# Substitutions in a minibinder against a HIRAN domain-containing protein

The binder covered a mixed surface on a HIRAN domain-containing protein from Atopobiaceae. A mostly helical stretch presented prolines, aromatic rings, a leucine and acidic side chains, beside a patch of strand and loop.

Target sequence: MYSPTKLVDSFVISGLPYYDAPLIFDQLKLGSDLTIVPERDNPYDPEALALYSNNNKLGFIPKESNSLWSTLLFYGHQNIITCKITQLSDHHGHLLVKAGLYVIDAR

Starting binder, 89 residues: MSGKEKKEVEKAVKAFKRFVKRVLRKVLRKAKRTKDPRKKKVYMEGYRLLARILWRYLKKEPPITVEETKEFKEEVKREYREAMKEIKQ

Computed backbone of the complex, before any changes:
């Protein structure tokens, strides 16, 4: 038994080469859950949303997308939002991770 | 290629991966600990460049040889020591 989910946003994770992904890229798998962690004390963007695979920071949801999702998380709607890896690629050492945001469609 | 030769290449690639990840981990730790934003930027660019080299070489065709991994390890060690001497001042 599974709950229906709907893909509502898709993006390339921002800042990937500057965090933990280079150390653990070979451990990342398609469909794996990512944890969304708001960084309210981020001096460059208080709406910044960091993405983690377990205890490994991968980067951020792109700024153009993060205002809506930051608002929903602030008001406690985290239980209806999941984030999953949708694409993994490596082109000449340039790592790319795409992720999708999904909401539970309980209708 | 013989089974023995293939096993030796796989072993060399695994050892190379472990070595470069060890170096990457050290550079990232230094970047996280430094207070000086200019030094921090240098550490992070080093991390990014070394990571790019690692992942490129893990997918190299033909695969990196045992000799190439040995030569590359020594080059990485030398460059790391020289970069750290300049930054630690």
């Amino acid at each position: 038994m599974y709950s229906p989910t709907k893909l509502v946003d898709s993006f390339v994770i921002s800042g990937l080469p500057y965090y933990d992904a280079p150390l653990i890229f070979d451990q990342l798998k398609l469909g794996s859950d990512l944890t969304i962690v708001p960084e309210r004390d981020n001096p460059y963007d208080p709406e910044a949303l960091a993405l983690y695979s377990n205890n490994n920071k991968l980067g951020f949801i792109p700024k153009e997308s993060n205002s809506l999702w930051s608002t929903l998380l602030f008001y406690g709607h985290q239980n209806i939002i999941t984030c999953k890896i949708t694409q993994l690629s490596d082109h000449h050492g340039h790592l790319l991770v795409k992720a999708g945001l999904y909401v539970i469609d309980a209708r | 290629m013989s089974g023995k030769e293939k096993k030796e290449v796989e072993k060399a690639v695994k050892a190379f991966k472990r070595f470069v990840k060890r170096v990457l981990r050290k550079v990232l730790r230094k970047a996280k600990r430094t207070k000086d934003p200019r030094k921090k930027k240098v550490y992070m660019e080093g991390y990014r460049l070394l990571a790019r080299i690692l992942w490129r070489y893990l997918k190299k065709e033909p695969p990196i040889t045992v000799e190439e991994t040995k030569e590359f390890k020594e080059e990485v060690k030398r460059e790391y020591r020289e970069a750290m001497k300049e930054i630690k001042q």

The binder's first helix lay against target L23 and D26, while its second ran from target Y18 across P22 to H94. All structures were computed, and every outcome is a prediction drawn from a modeled interface, not a measurement. Each candidate was compared with its parent sequence, the best design up to that point.

## R25Y and R52H

This candidate ranked far lower than the starting binder. Binder R25 had rested against target L23, while R52 had met target G93 and hydrogen-bonded to H94. No reliable binding arrangement emerged, and neither substitution could be blamed alone.

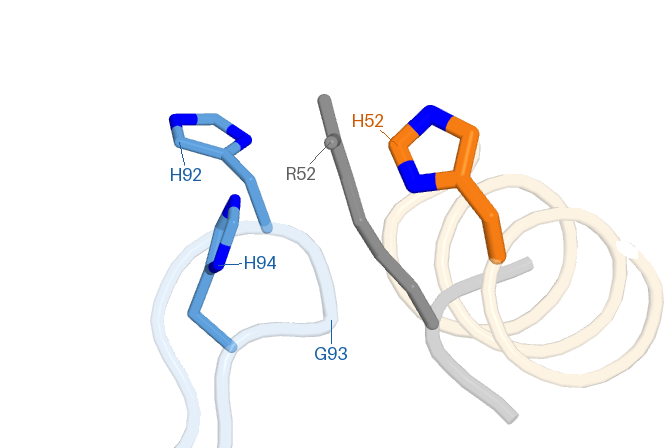
R52H overlaid on the parent's pose, with the old side chain gray, the new one orange and target H92, G93 and H94 blue. Here and below, any dashes link polar atoms that lie close in one sampled model; the description keeps to bonds found in a majority of the models.

## R56E

The predicted effect of R56E was strongly negative. The arginine had leaned on target H92, and with glutamate the binder could not be placed reliably. A negative charge may have suited this region poorly, given the nearby target D90.

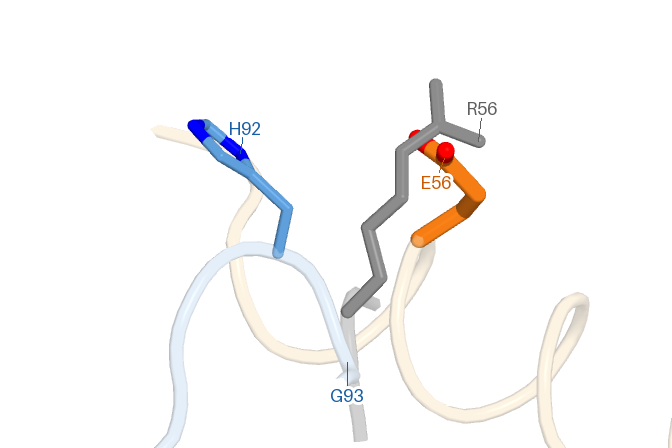
R56E on the parent's pose, beside target H92 and G93.

## A51L

A51L was computed to be highly unfavorable. The alanine's methyl group had sat directly against target P22. Leucine probably needed more room than the rigid proline ring allowed, although there was no dependable model to confirm a clash.

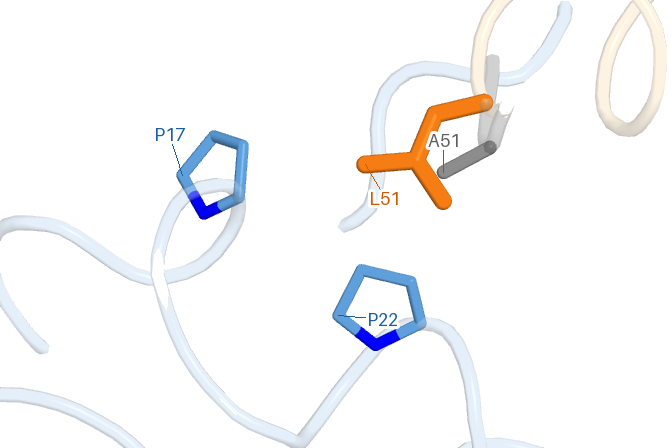
A51L on the parent's pose, with target P17 and P22.

## R48N and L54F

Together, these substitutions left the ranking about level, and neither was kept. Binder R48 had touched target P17 and Y18, whereas the shorter asparagine reached only Y18. Binder E45 also lost its hydrogen bond to that tyrosine. At position 54, leucine and phenylalanine alike only grazed target P22.

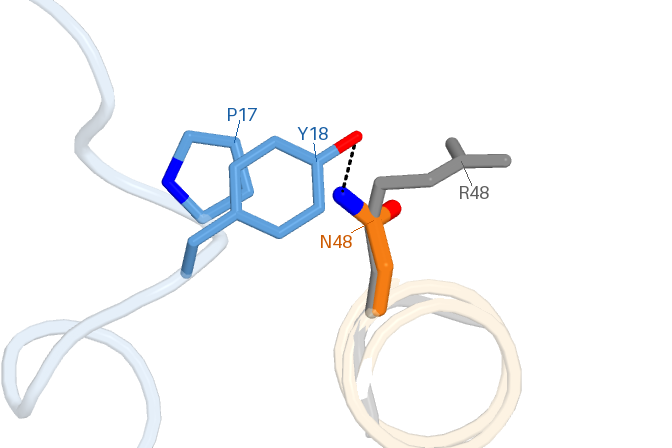
R48N beside target P17 and Y18.

## A51G

With A51G, the candidate ranked far higher and became the parent sequence. Alanine had pressed against target P22, which glycine scarcely touched. Taken with the leucine result, this suggested that clearance around the proline mattered more than direct contact, enough to offset glycine's usual cost in a helix.

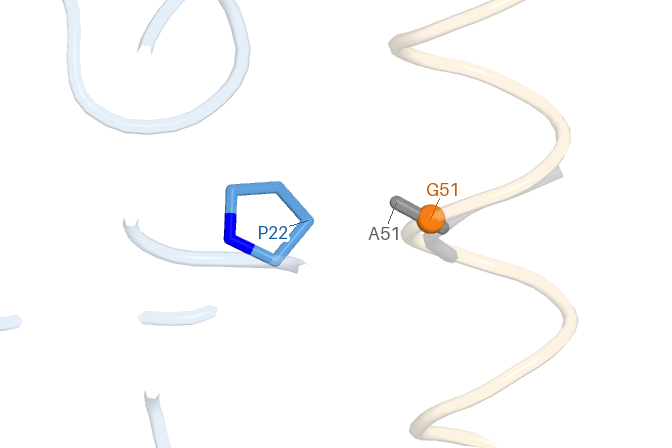
A51G next to target P22.

## M44K and R48E

This pair was expected to hurt severely. Binder M44 and R48 had both lain against target Y18, with R48 also reaching P17, and the candidate had no trustworthy placement. Changing the packing and charge around the tyrosine was a plausible cause, but the two effects could not be separated.

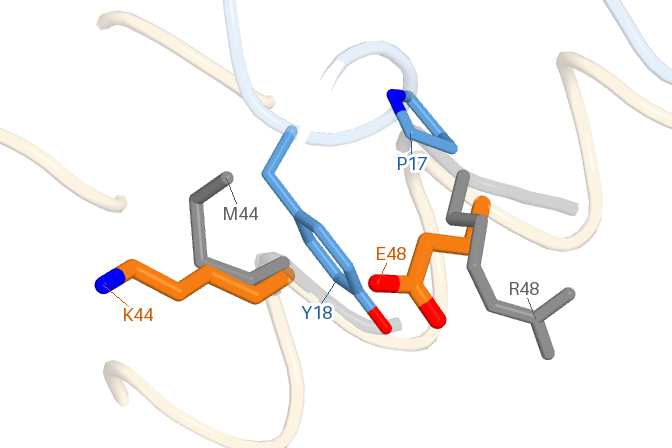
R48E and M44K on the parent's pose, near target P17 and Y18.

## R25T and R52N

The predicted effect was positive, and both substitutions were carried forward. The shorter side chains largely withdrew from the target, T25 from target L23 and N52 from target G93 and H94, giving up the hydrogen bond to H94.

Elsewhere, binder L24 gained contact with target P22, and binder L54 with target F25. Binder W55 traded its hydrogen bond to the target P22 backbone for one to D90 and left D26, while binder K21 stopped packing against target L23. The benefit may have come from this resettling, though neither substitution could be credited alone.

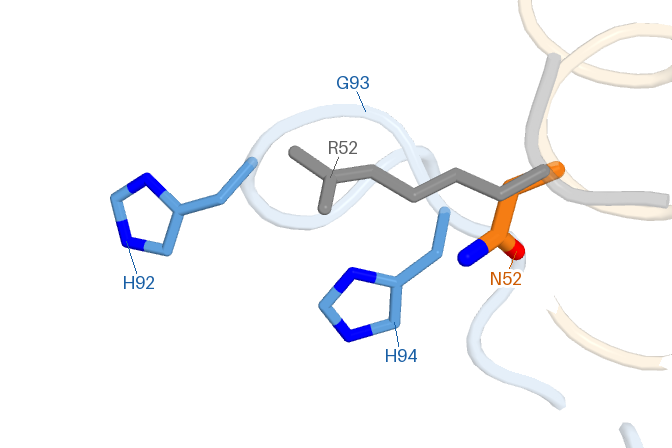
R52N with target H92, G93 and H94.

## N52R

Restoring arginine at position 52 was computed to be very unfavorable. Asparagine had only brushed target G93 and H94, and its replacement left the complex uncertain. Arginine had been accommodated alongside binder R25, so the preference for asparagine may have depended on the surrounding sequence.

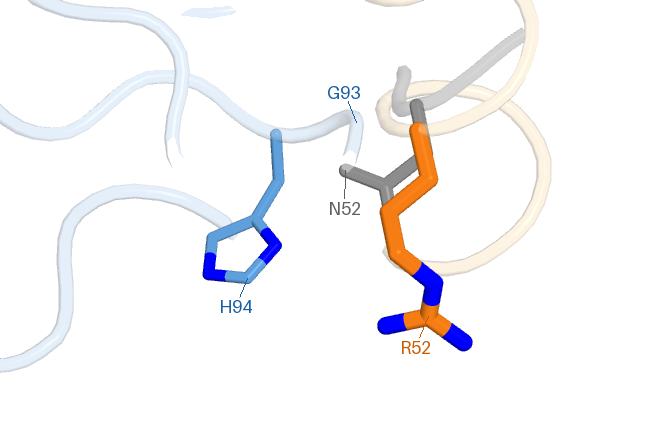
N52R on the parent's pose, facing target G93 and H94.

## M84I

M84I was predicted to be roughly neutral and was not retained. Neither residue at this site in the binder's third helix made lasting contact with the target. A hydrogen bond that the parent sequence had between binder R48 and target Y18 disappeared without evident cost.

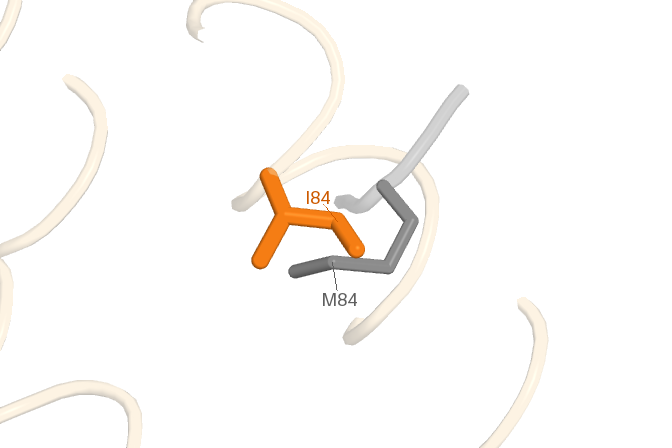
M84I, with no target residue near enough to draw.

## L54F

Made alone, L54F was expected to help, and it joined the parent sequence. Leucine had contacted target F25, while phenylalanine covered both F25 and D26. Binder K17 and L58 also gained packing against target D26, although binder R48 lost its hydrogen bond to target Y18.

The broader ring probably suited the aromatic target F25. In the earlier, neutral pairing with R48N, position 54 had not reached that residue, so the benefit may have required the intervening substitutions, or R48N may have masked it.

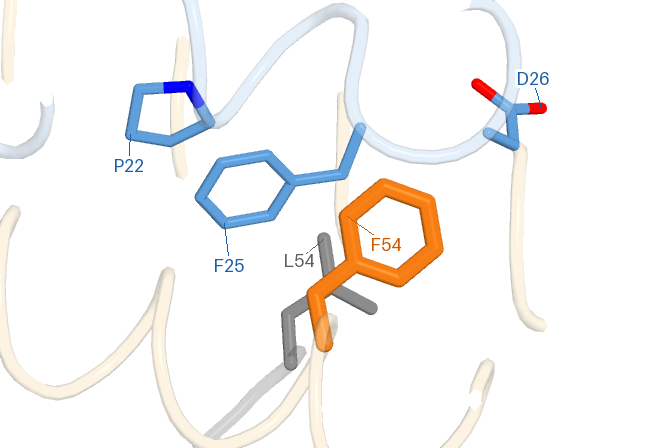
L54F beside target P22, F25 and D26.

## L28V

The L28V candidate ranked far lower. Binder L28 had only skimmed target Y19, D20 and L23, so its contacts did not explain why valine gave no credible complex. Valine's weaker tendency to form helices may have contributed.

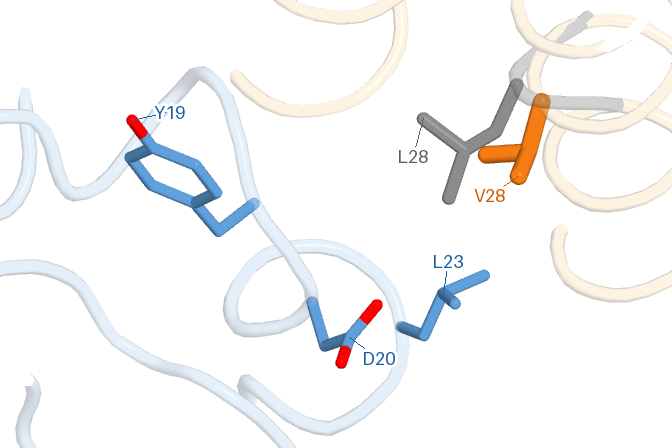
L28V on the parent's pose, near target Y19, D20 and L23.

## L24F and L28Q

These substitutions had a large negative predicted effect. Binder L24 had nestled against target P22 and L23, with binder L28 at the edge of that patch. The candidate's placement was uncertain, and either the added bulk or the added polarity might have disturbed this nonpolar fit.

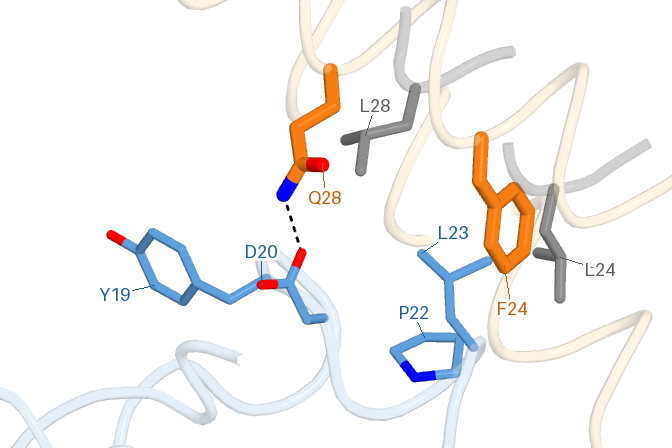
L24F and L28Q with target Y19, D20, P22 and L23.

## W55F

W55F was expected to hurt greatly. Tryptophan had contacted target F25, D90, H94 and L95, and hydrogen-bonded to D90. In the new model the binder shifted: phenylalanine met target L72, H77, I80, I81 and V103, while binder K17 and Y47 lost packing at the original site. The smaller ring, lacking a hydrogen-bond donor, apparently could not anchor the helix there.

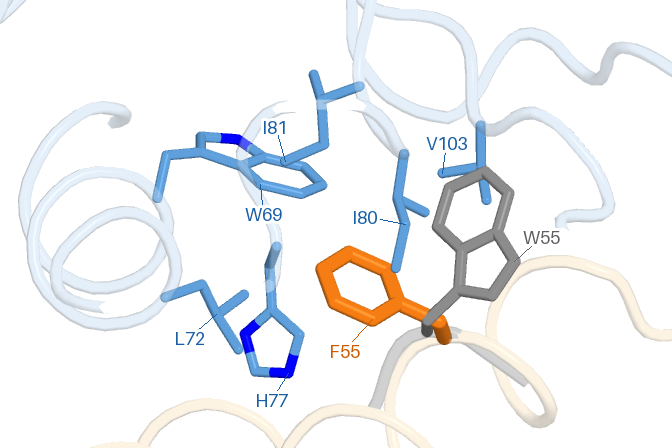
W55F with the old binder laid onto the new pose, among target W69, L72, H77, I80, I81 and V103.

## N52H

Histidine at position 52 ranked far lower than asparagine, which had made only glancing contact with target G93 and H94. No convincing arrangement was found. As with N52R, a larger side chain seemed poorly tolerated in this background.

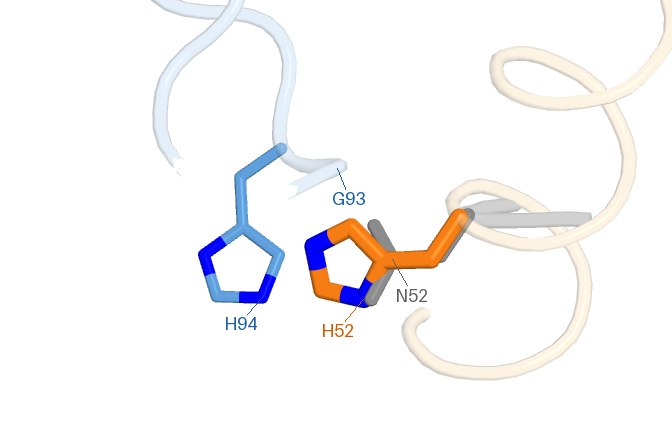
N52H on the parent's pose, beside target G93 and H94.

## K59L

K59L was computed to be strongly unfavorable. Lysine had lain against target D90 and formed a salt bridge with it, which leucine could not do. The binder moved, bringing L59 to target V103 and D105, and binder K17 and Y47 again lost packing. The charge pair had probably helped to fix the binder's position.

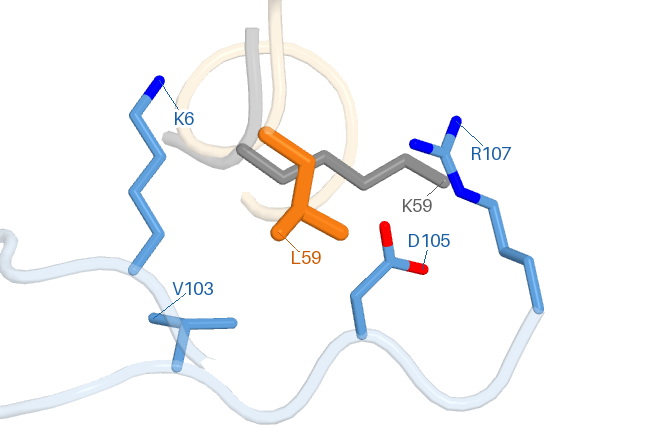
K59L with the old binder laid onto the new pose, near target K6, V103, D105 and R107.

## R48G

The predicted effect of R48G was negative. Glycine gave up arginine's packing against target P17 and Y18, and binder K17, Y47 and W55 lost packing against target D26, Y18 and D90, respectively. Binder N52 gained contact and a hydrogen bond with target H94, apparently too little to compensate.

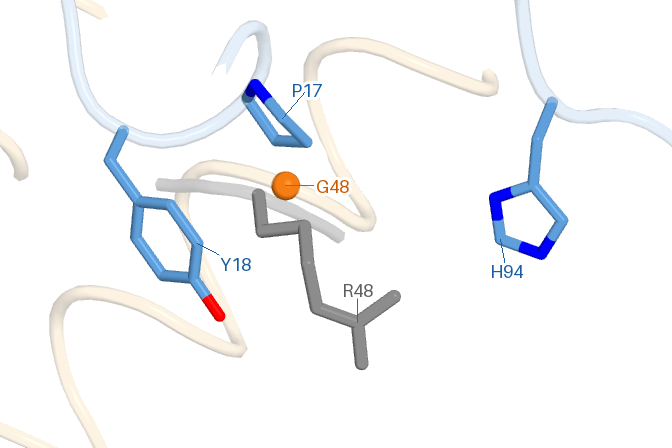
R48G with target P17, Y18 and H94.

## A51G, R25T, R52N and L54F combined

The best design carried these four substitutions and ranked far higher than the starting binder.

Final sequence: MSGKEKKEVEKAVKAFKRFVKRVLTKVLRKAKRTKDPRKKKVYMEGYRLLGNIFWRYLKKEPPITVEETKEFKEEVKREYREAMKEIKQ

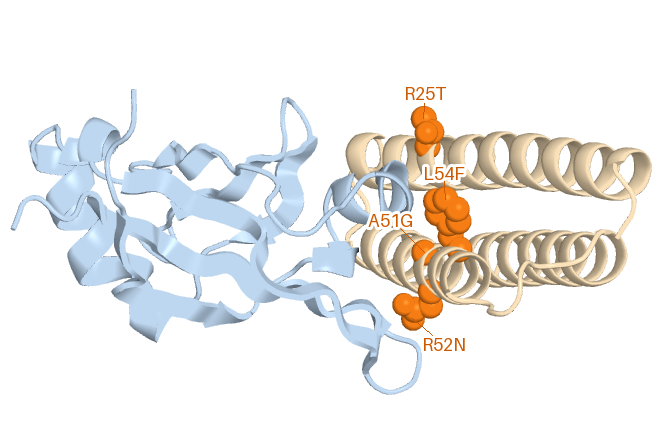
The final complex, with the target pale blue, the binder pale orange and side chains that differ from the start as orange spheres.

The predictions favored a binder whose second helix laid large side chains along the target. Binder M44, Y47 and the long R48 gathered around target Y18, with Y47 also hydrogen-bonding to the target Y19 backbone. Aromatic F54 and W55 and aliphatic L58 covered target F25, and from the first helix, nonpolar L24 met target P22 and L23. The target's aspartates were matched by polar partners: D26 by the positive binder K17 and K21, and D90 by binder K59 and the ring NH of W55.

Small residues were favored elsewhere, namely glycine at binder position 51, opposite target P22, and asparagine at 52 when paired with T25. The predictions argued against bulk at 51 or, in that pairing, at 52, and against glutamate at 56, valine at 28, removal of the side chain at 48, and loss of either partner of target D90.